Target, a four-helix bundle protein from Bacteroidota: MNSARNFRKYKVWQDAVDFATLVYEVTSKLPWFEKKGLCDQLQRAAVSISSNIAEGSAKPSDVEFAHFLDHSIGSAFEVETQLLIAKNVKYLTPELYQELLFKLEEIEKQLHGLSNTLRKENS

Starting nanobody: QVQLQESGGGLVQPGSSLRLSCAASGFSFRIYYMHWVRQAPGKGPEWVSIISIFSNRINYATSVKGRFSISRDNPSKTLYLQMNSLRPEDSAVYYCARQFPFVPPSPSVEALDYRGQGTQVTVSS

Folding the sequences together gives this model.
């Protein structure tokens, strides 16, 4: 039983919240007809990265927490796919896409790192 | 209410250094590629430098490469230009400028959609 997790102290959570905020900023500049389309999907997936970290941190075991981090990773892959689609339809330039992808990949590395740590402590 | 406010200019001797600052407000600073542009009296604007949203893509005009350094601090919404080894030909009004992120980055003034009021840099003996 984990007694003292504070998700607010996880760098990956802080970065994921900031990244989701960045996604809102970027998508606010997309065409209005995408508000219920690509913008909505990107925003939901980006929010889910950080939401799953926070929710998982409340679970009683490290294995359960690691499973929620797997969901965060899945949401990150969804964002990656949607950013690529946005680039391909010319909503993002290749350069801006690469900038966003770079930040997202840093978050993915942190998610994998935390998940591995949680699983090692229970092996 | 987009605002870009440059500061840090002045009168200096050749070989001196200056650090320009640009305070941004009224827009989502961190999603914009940012530039420095300068304009000497009687001349057209000259592009100086560009920096990407996470500072991982930076470029300079050949006339300043190796002497000038662009940087940004996204939390404080501030753009900087460190100018070393200043020369008389660097004398100009310096402007910070933004480029809308959905336009390919270009080392030219044509991609810019807003600029500040400028800060004067004068390099003379």
């Amino acid at each position: 039983m984990n007694s003292a997790r504070n998700f607010r102290k996880y760098k990956v959570w802080q970065d994921a919240v900031d990244f989701a905020t960045l996604v809102y900023e970027v998508t606010s500049k997309l065409p209005w007809f995408e508000k219920k389309g690509l913008c909505d999907q990107l925003q939901r997936a980006a929010v889910s990265i950080s939401s799953n970290i926070a929710e998982g941190s409340a679970k009683p075991s490290d294995v359960e927490f690691a499973h929620f981090l797997d969901h965060s990773i899945g949401s990150a892959f969804e964002v990656e796919t949607q950013l690529l689609i946005a680039k391909n339809v010319k909503y993002l330039t290749p350069e801006l896409y690469q900038e966003l992808l770079f930040k997202l990949e840093e978050i993915e590395k942190q998610l994998h790192g935390l998940s591995n740590t949680l699983r090692k402590e229970n092996s | 209410q987009v605002q870009l406010q440059e500061s840090g200019g002045g009168l200096v001797q050749p070989g001196s250094s200056l650090r320009l600052s640009c305070a941004a407000s009224g827009f989502s600073f961190r999603i914009y590629y940012m530039h420095w542009v300068r304009q000497a009296p009687g001349k057209g604007p000259e592009w100086v430098s560009i920096i990407s949203i996470f500072s991982n893509r930076i470029n300079y005009a050949t006339s300043v490469k190796g002497r000038f350094s662009i940087s940004r601090d996204n939390p404080s919404k501030t753009l900087y230009l460190q100018m070393n080894s200043l020369r008389p030909e660097d004398s100009a009004v310096y402007y910070c400028a933004r480029q809308f992120p959905f336009v390919p980055p270009s080392p030219s003034v044509e991609a810019l959609d807003y600029r500040g009021q400028g800060t004067q840099v004068t390099v003379s003996s």

The site spans two stretches of the target, L22 to L30 and Y91 to K103, where hydrophobic side chains lie among charged ones such as E25, K29 and E99. The binder's CDR1 loop meets the first stretch, CDR2 gathers around target E99, and CDR3 reaches both stretches. Numbering is sequential along each chain, not by an antibody scheme.

Every structure and binding outcome here is computed rather than measured. Each step is compared with the reference, the best design so far.

## Step 1: R57P

Binder R57, in CDR2, only grazes target E95 and E99. What does proline do here?

Result: R57P is predicted to weaken binding. The variant cannot be placed reliably on the target, so the cause is uncertain, though proline may distort the backbone.

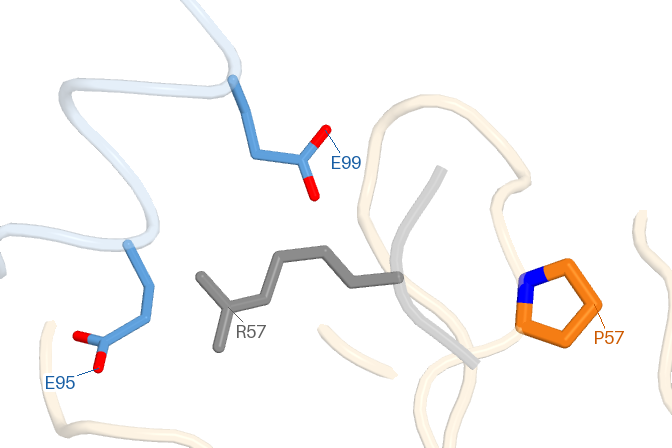
R57P laid onto the reference pose near target E95 and E99, with the old side chain gray, the new one orange and target residues blue. The close-ups each come from a single predicted structure, whose polar contacts are dashed; only those that persist from model to model count as bonds in the text.

## Step 2: P101V

In CDR3, binder P101 rests against target L96. How does valine compare?

Result: Predicted binding is much stronger, and this variant becomes the reference. V101 still meets target L96. Binder S28 gains a hydrogen bond to target E25, and binder F54 and N56 reach target F102, while binder I31 eases off target K29. Replacing the rigid proline may let the loops settle better.

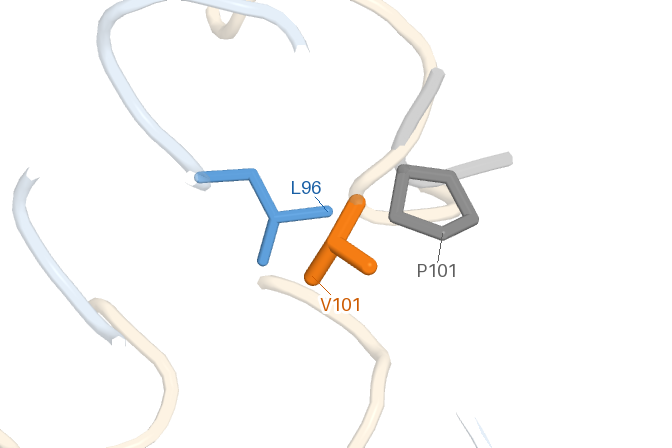
P101V beside target L96.

## Step 3: I31L

Binder I31, in CDR1, now just brushes target L22, E25 and K29. Does its isomer leucine behave differently?

Result: I31L is predicted to strengthen binding and is carried forward. L31 lies against target E25, although binder S28 loses its hydrogen bond there. Branching farther from the backbone probably suits this surface.

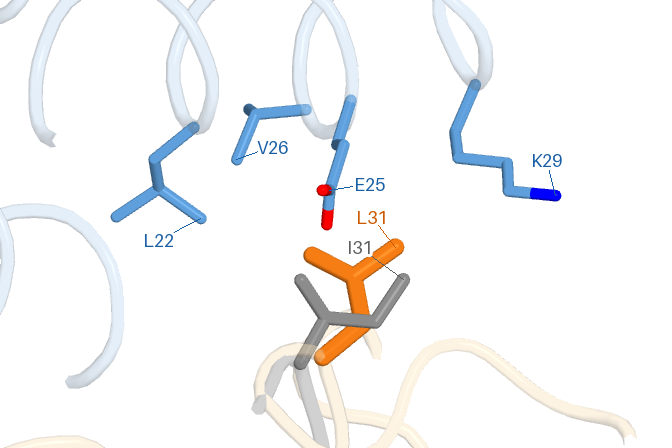
I31L with target L22, E25, V26 and K29.

## Step 4: I53L

In CDR2, binder I53 touches target E99 and bonds to it through the backbone. What does the same exchange do here?

Result: Binding is expected to weaken, so I53 stays. L53 keeps both interactions, but binder S52 loses its packing against target E99, perhaps because the loop shifts.

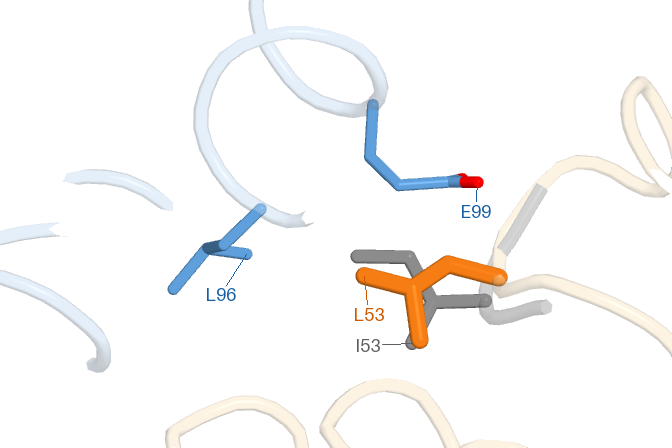
I53L with target L96 and E99.

## Step 5: F102I

Binder F102, in CDR3, sits among target V26, K29, L30, L92 and L96. What happens with isoleucine?

Result: The substitution is predicted to weaken binding sharply and is dropped. No dependable pose emerges. A smaller aliphatic side chain plausibly cannot span the patch that the ring covers.

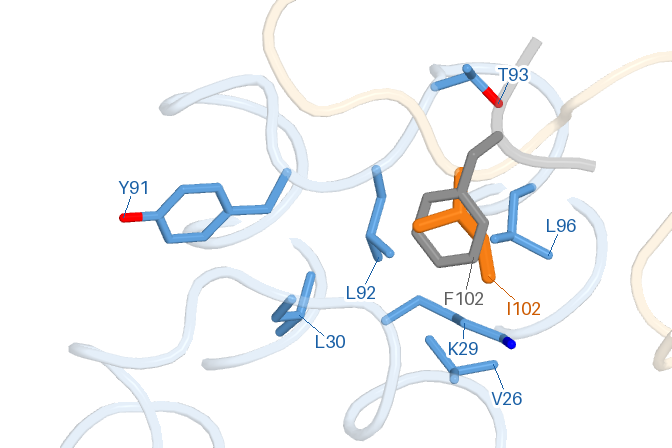
F102I with target V26, K29, L30, L92 and L96.

## Step 6: R30L+S52H

Binder R30, in CDR1, forms salt bridges with target D18 and E25, bonds to the D18 backbone and touches L22. Binder S52, in CDR2, touches target E99 and hydrogen-bonds to it. How does replacing both play out?

Result: The pair is predicted to strengthen binding, and both enter the reference. Binder L30 keeps only the contact with target L22, while H52 preserves serine's interactions. Binder L31 reaches target V26, and binder N56 bonds to target E99. The salt bridges appear dispensable, but neither substitution can be credited alone.

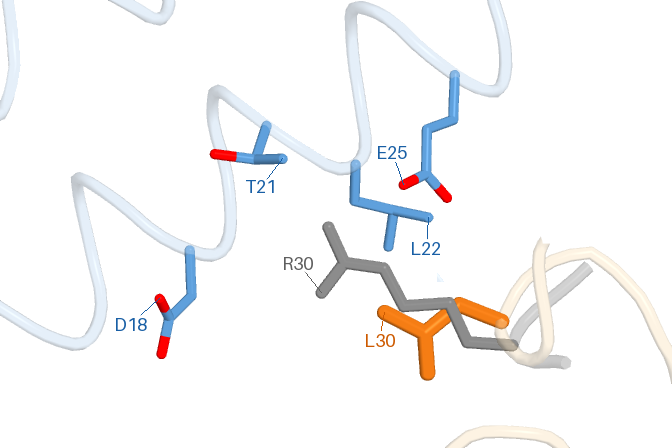
R30L with target D18, T21, L22 and E25.

## Step 7: F102L

Binder F102 still covers target V26, K29, L30, L92 and L96. How does leucine fare?

Result: Modelled binding is far weaker, and the reference stands. L102 holds only target K29 and L96, suggesting that hydrophobicity without the ring's breadth is insufficient.

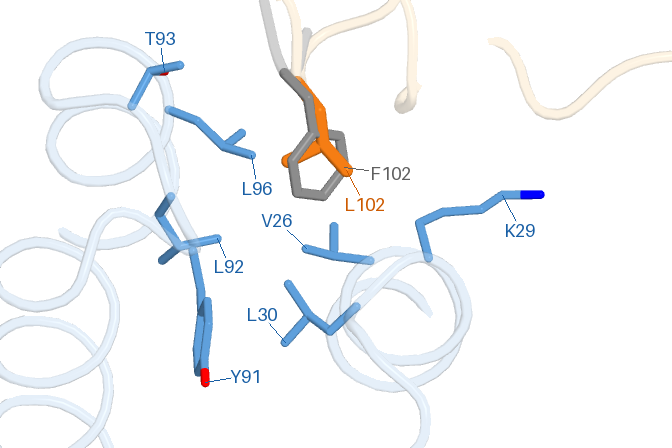
F102L with target V26, K29, L30, L92 and L96.

## Step 8: I53L

Binder I53, now next to H52, retains its packing and backbone bond with target E99. What does leucine do in this setting?

Result: Predicted binding is essentially unchanged, and I53 is kept. L53 makes the same contacts, though binder F54 loses its backbone bond to target E99. The cost in step 4 may depend on the surrounding residues.

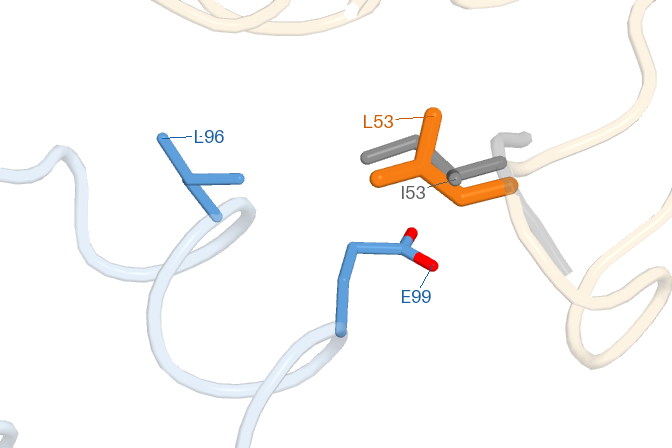
I53L beside target L96 and E99.

## Step 9: H52L

Binder H52 lies against target E99 and hydrogen-bonds to it. What follows from a change to leucine?

Result: H52L is predicted to strengthen binding and joins the reference. L52 keeps the packing without the bond. Binder S55 now bonds to target E99 through both backbone and side chain and touches target F102, as binder N56 lets go of both. This rearrangement may more than repay the lost bonds.

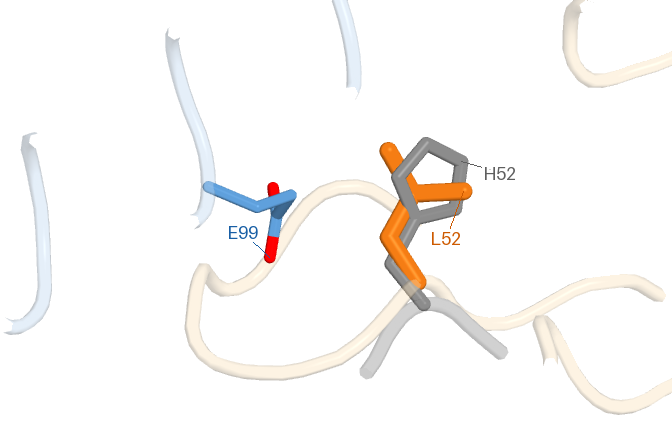
H52L beside target E99.

## Step 10: L30Y+S55L

Binder L30 contacts target L22, while binder S55 bonds to target E99 and touches target F102. What is the effect of enlarging both?

Result: A large loss of binding is predicted, and neither is kept. Y30 scarcely reaches target L22. L55 contacts target Q98, E99 and F102 and retains the backbone bond, but has no hydroxyl to offer E99. Either substitution, or both, could be responsible.

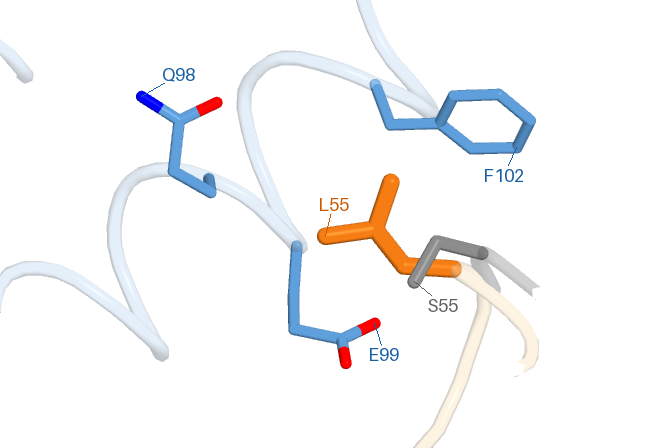
S55L with target Q98, E99 and F102.

## Step 11: F102L

In the current reference, binder F102 contacts target V26, K29, L92 and L96. How does leucine compare now?

Result: It is again predicted to weaken binding, though less severely, and phenylalanine stays. L102 reaches only target K29 and L96, which again points to incomplete coverage.

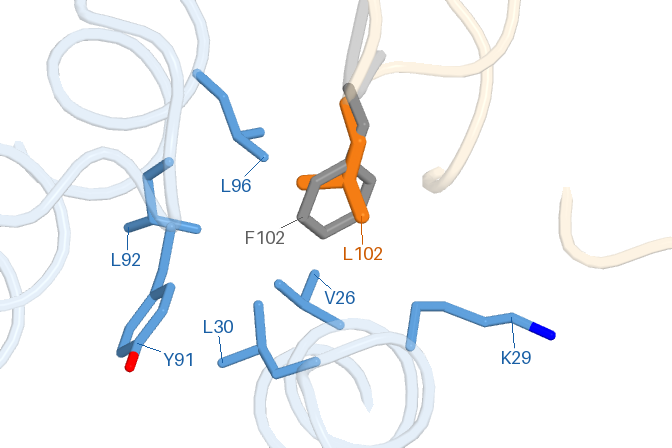
F102L among target V26, K29, L30, Y91, L92 and L96.

## Step 12: V101Q

Binder V101 leans on target L96. What does glutamine do in its place?

Result: Computed binding falls steeply, so valine remains. The variant has no trustworthy pose, but a longer, polar side chain probably suits this hydrophobic contact poorly.

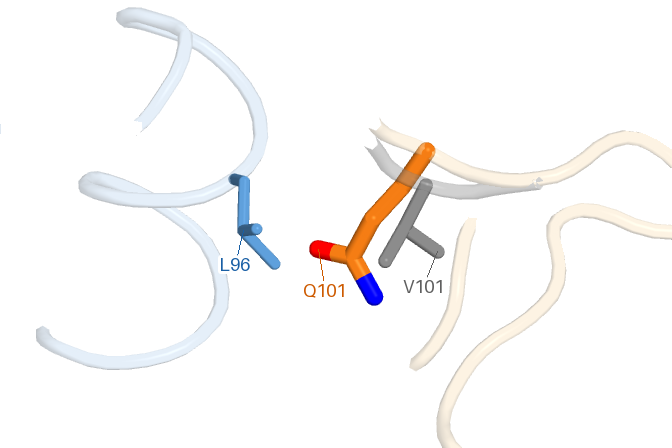
V101Q laid onto the reference pose beside target L96.

## Step 13: L31S+V101L

Binder L31 meets target E25, and binder V101 meets target L96. What if the first shrinks and the second grows?

Result: Together they are predicted to weaken binding greatly and are set aside. S31 only skims target L22 and E25, while L101 still touches target L96. Binder L30, I53 and F102 lose their packing with target L22, E99 and L92, respectively. The binder may sit differently, but this step cannot separate the two causes.

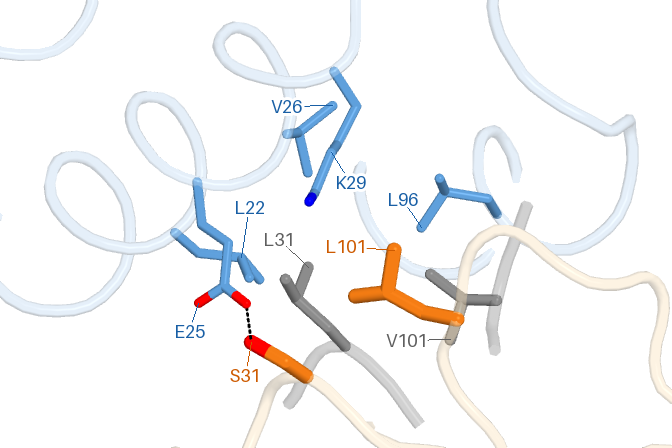
L31S+V101L with target L22, E25, V26, K29 and L96.

## Step 14: S55V

Binder S55 touches target F102 and bonds to target E99 through its backbone and hydroxyl. How does valine perform?

Result: Weaker binding is predicted, and serine is retained. V55 contacts both target residues and keeps the backbone bond. The missing hydroxyl bond to the carboxylate is the likely cost, consistent with step 10.

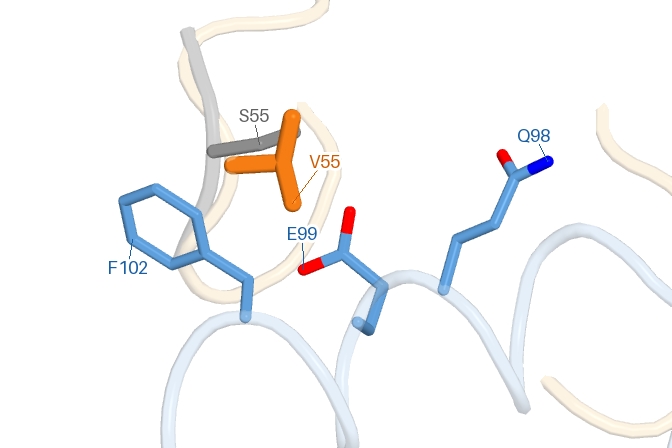
S55V with target Q98, E99 and F102.

## Step 15: V101L

Binder V101 sits against target L96. What does leucine do on its own?

Result: V101L is predicted to weaken binding and is not adopted. L101 keeps the contact and binder F102 gains target L30, but binder L30 and I53 lose their packing with target L22 and E99. Extra bulk may displace the other loops. The larger loss in step 13 suggests that L31S adds a cost there.

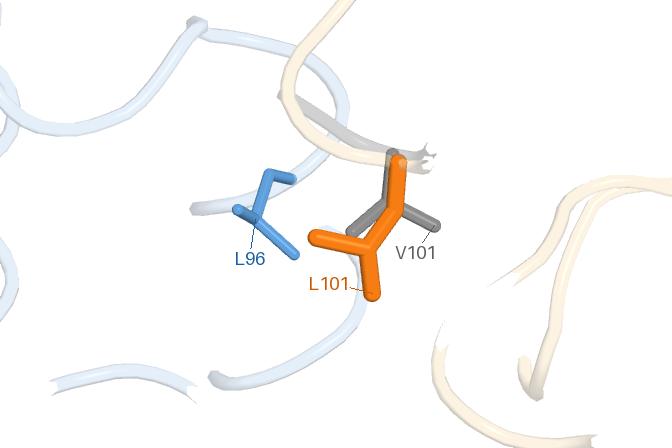
V101L beside target L96.

## Step 16: V101W

Binder V101 has target L96 as its packing partner. What happens with tryptophan?

Result: Binding is expected to be much weaker, leaving the reference unchanged. W101 reaches target L22, V26, L96 and L100, yet binder L30 and I53 again lose their packing. The large ring probably gains its contacts at the expense of the overall fit.

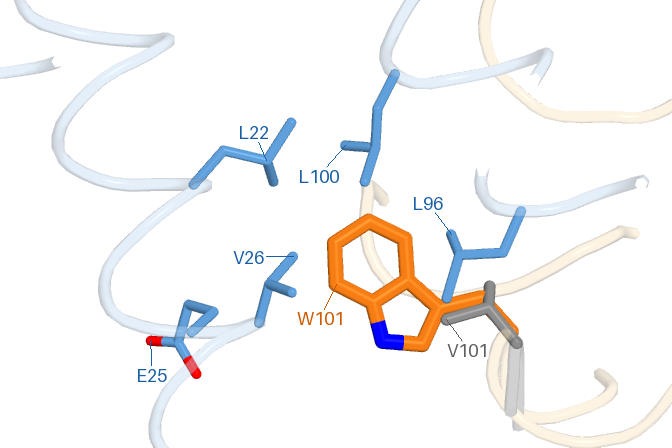
V101W with target L22, E25, V26, L96 and L100.

## What the target wants

Best design of the series: QVQLQESGGGLVQPGSSLRLSCAASGFSFLLYYMHWVRQAPGKGPEWVSIILIFSNRINYATSVKGRFSISRDNPSKTLYLQMNSLRPEDSAVYYCARQFVFVPPSPSVEALDYRGQGTQVTVSS

It differs from the start by R30L+I31L+S52L+P101V and is predicted to bind far more strongly, with a confidently modelled interface.

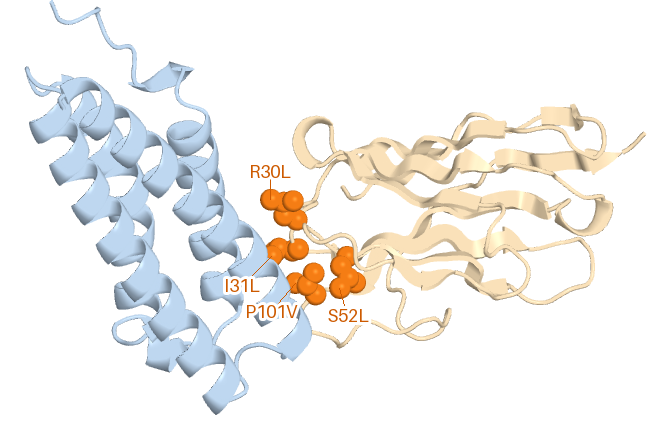
The whole final complex, with the target pale blue, the binder pale orange and side chains that differ from the start as orange spheres.

In CDR3, the predictions favor phenylalanine at binder position 102, spanning target V26, K29, L92 and L96, and a compact, nonpolar valine at 101 against target L96. Binder F100, P104 and P105 add contacts with target K29, T93 and E95, though no step varies them.

In CDR2, they favor hydrophobic L52, I53 and F54 around target E99, which accepts hydrogen bonds from the binder's backbone at 53 to 55 and its S55 hydroxyl. Binder F54, also unvaried, extends to target L22, F102 and K103. In CDR1, the preferred design places leucines at 30 and 31 against target L22 and E25, with binder S28 bonding to E25.

The predictions argue against smaller aliphatic residues at binder position 102, proline or a polar or bulkier residue at 101, loss of the hydroxyl at 55, and proline at 57. Leucine at 53 offers no predicted gain.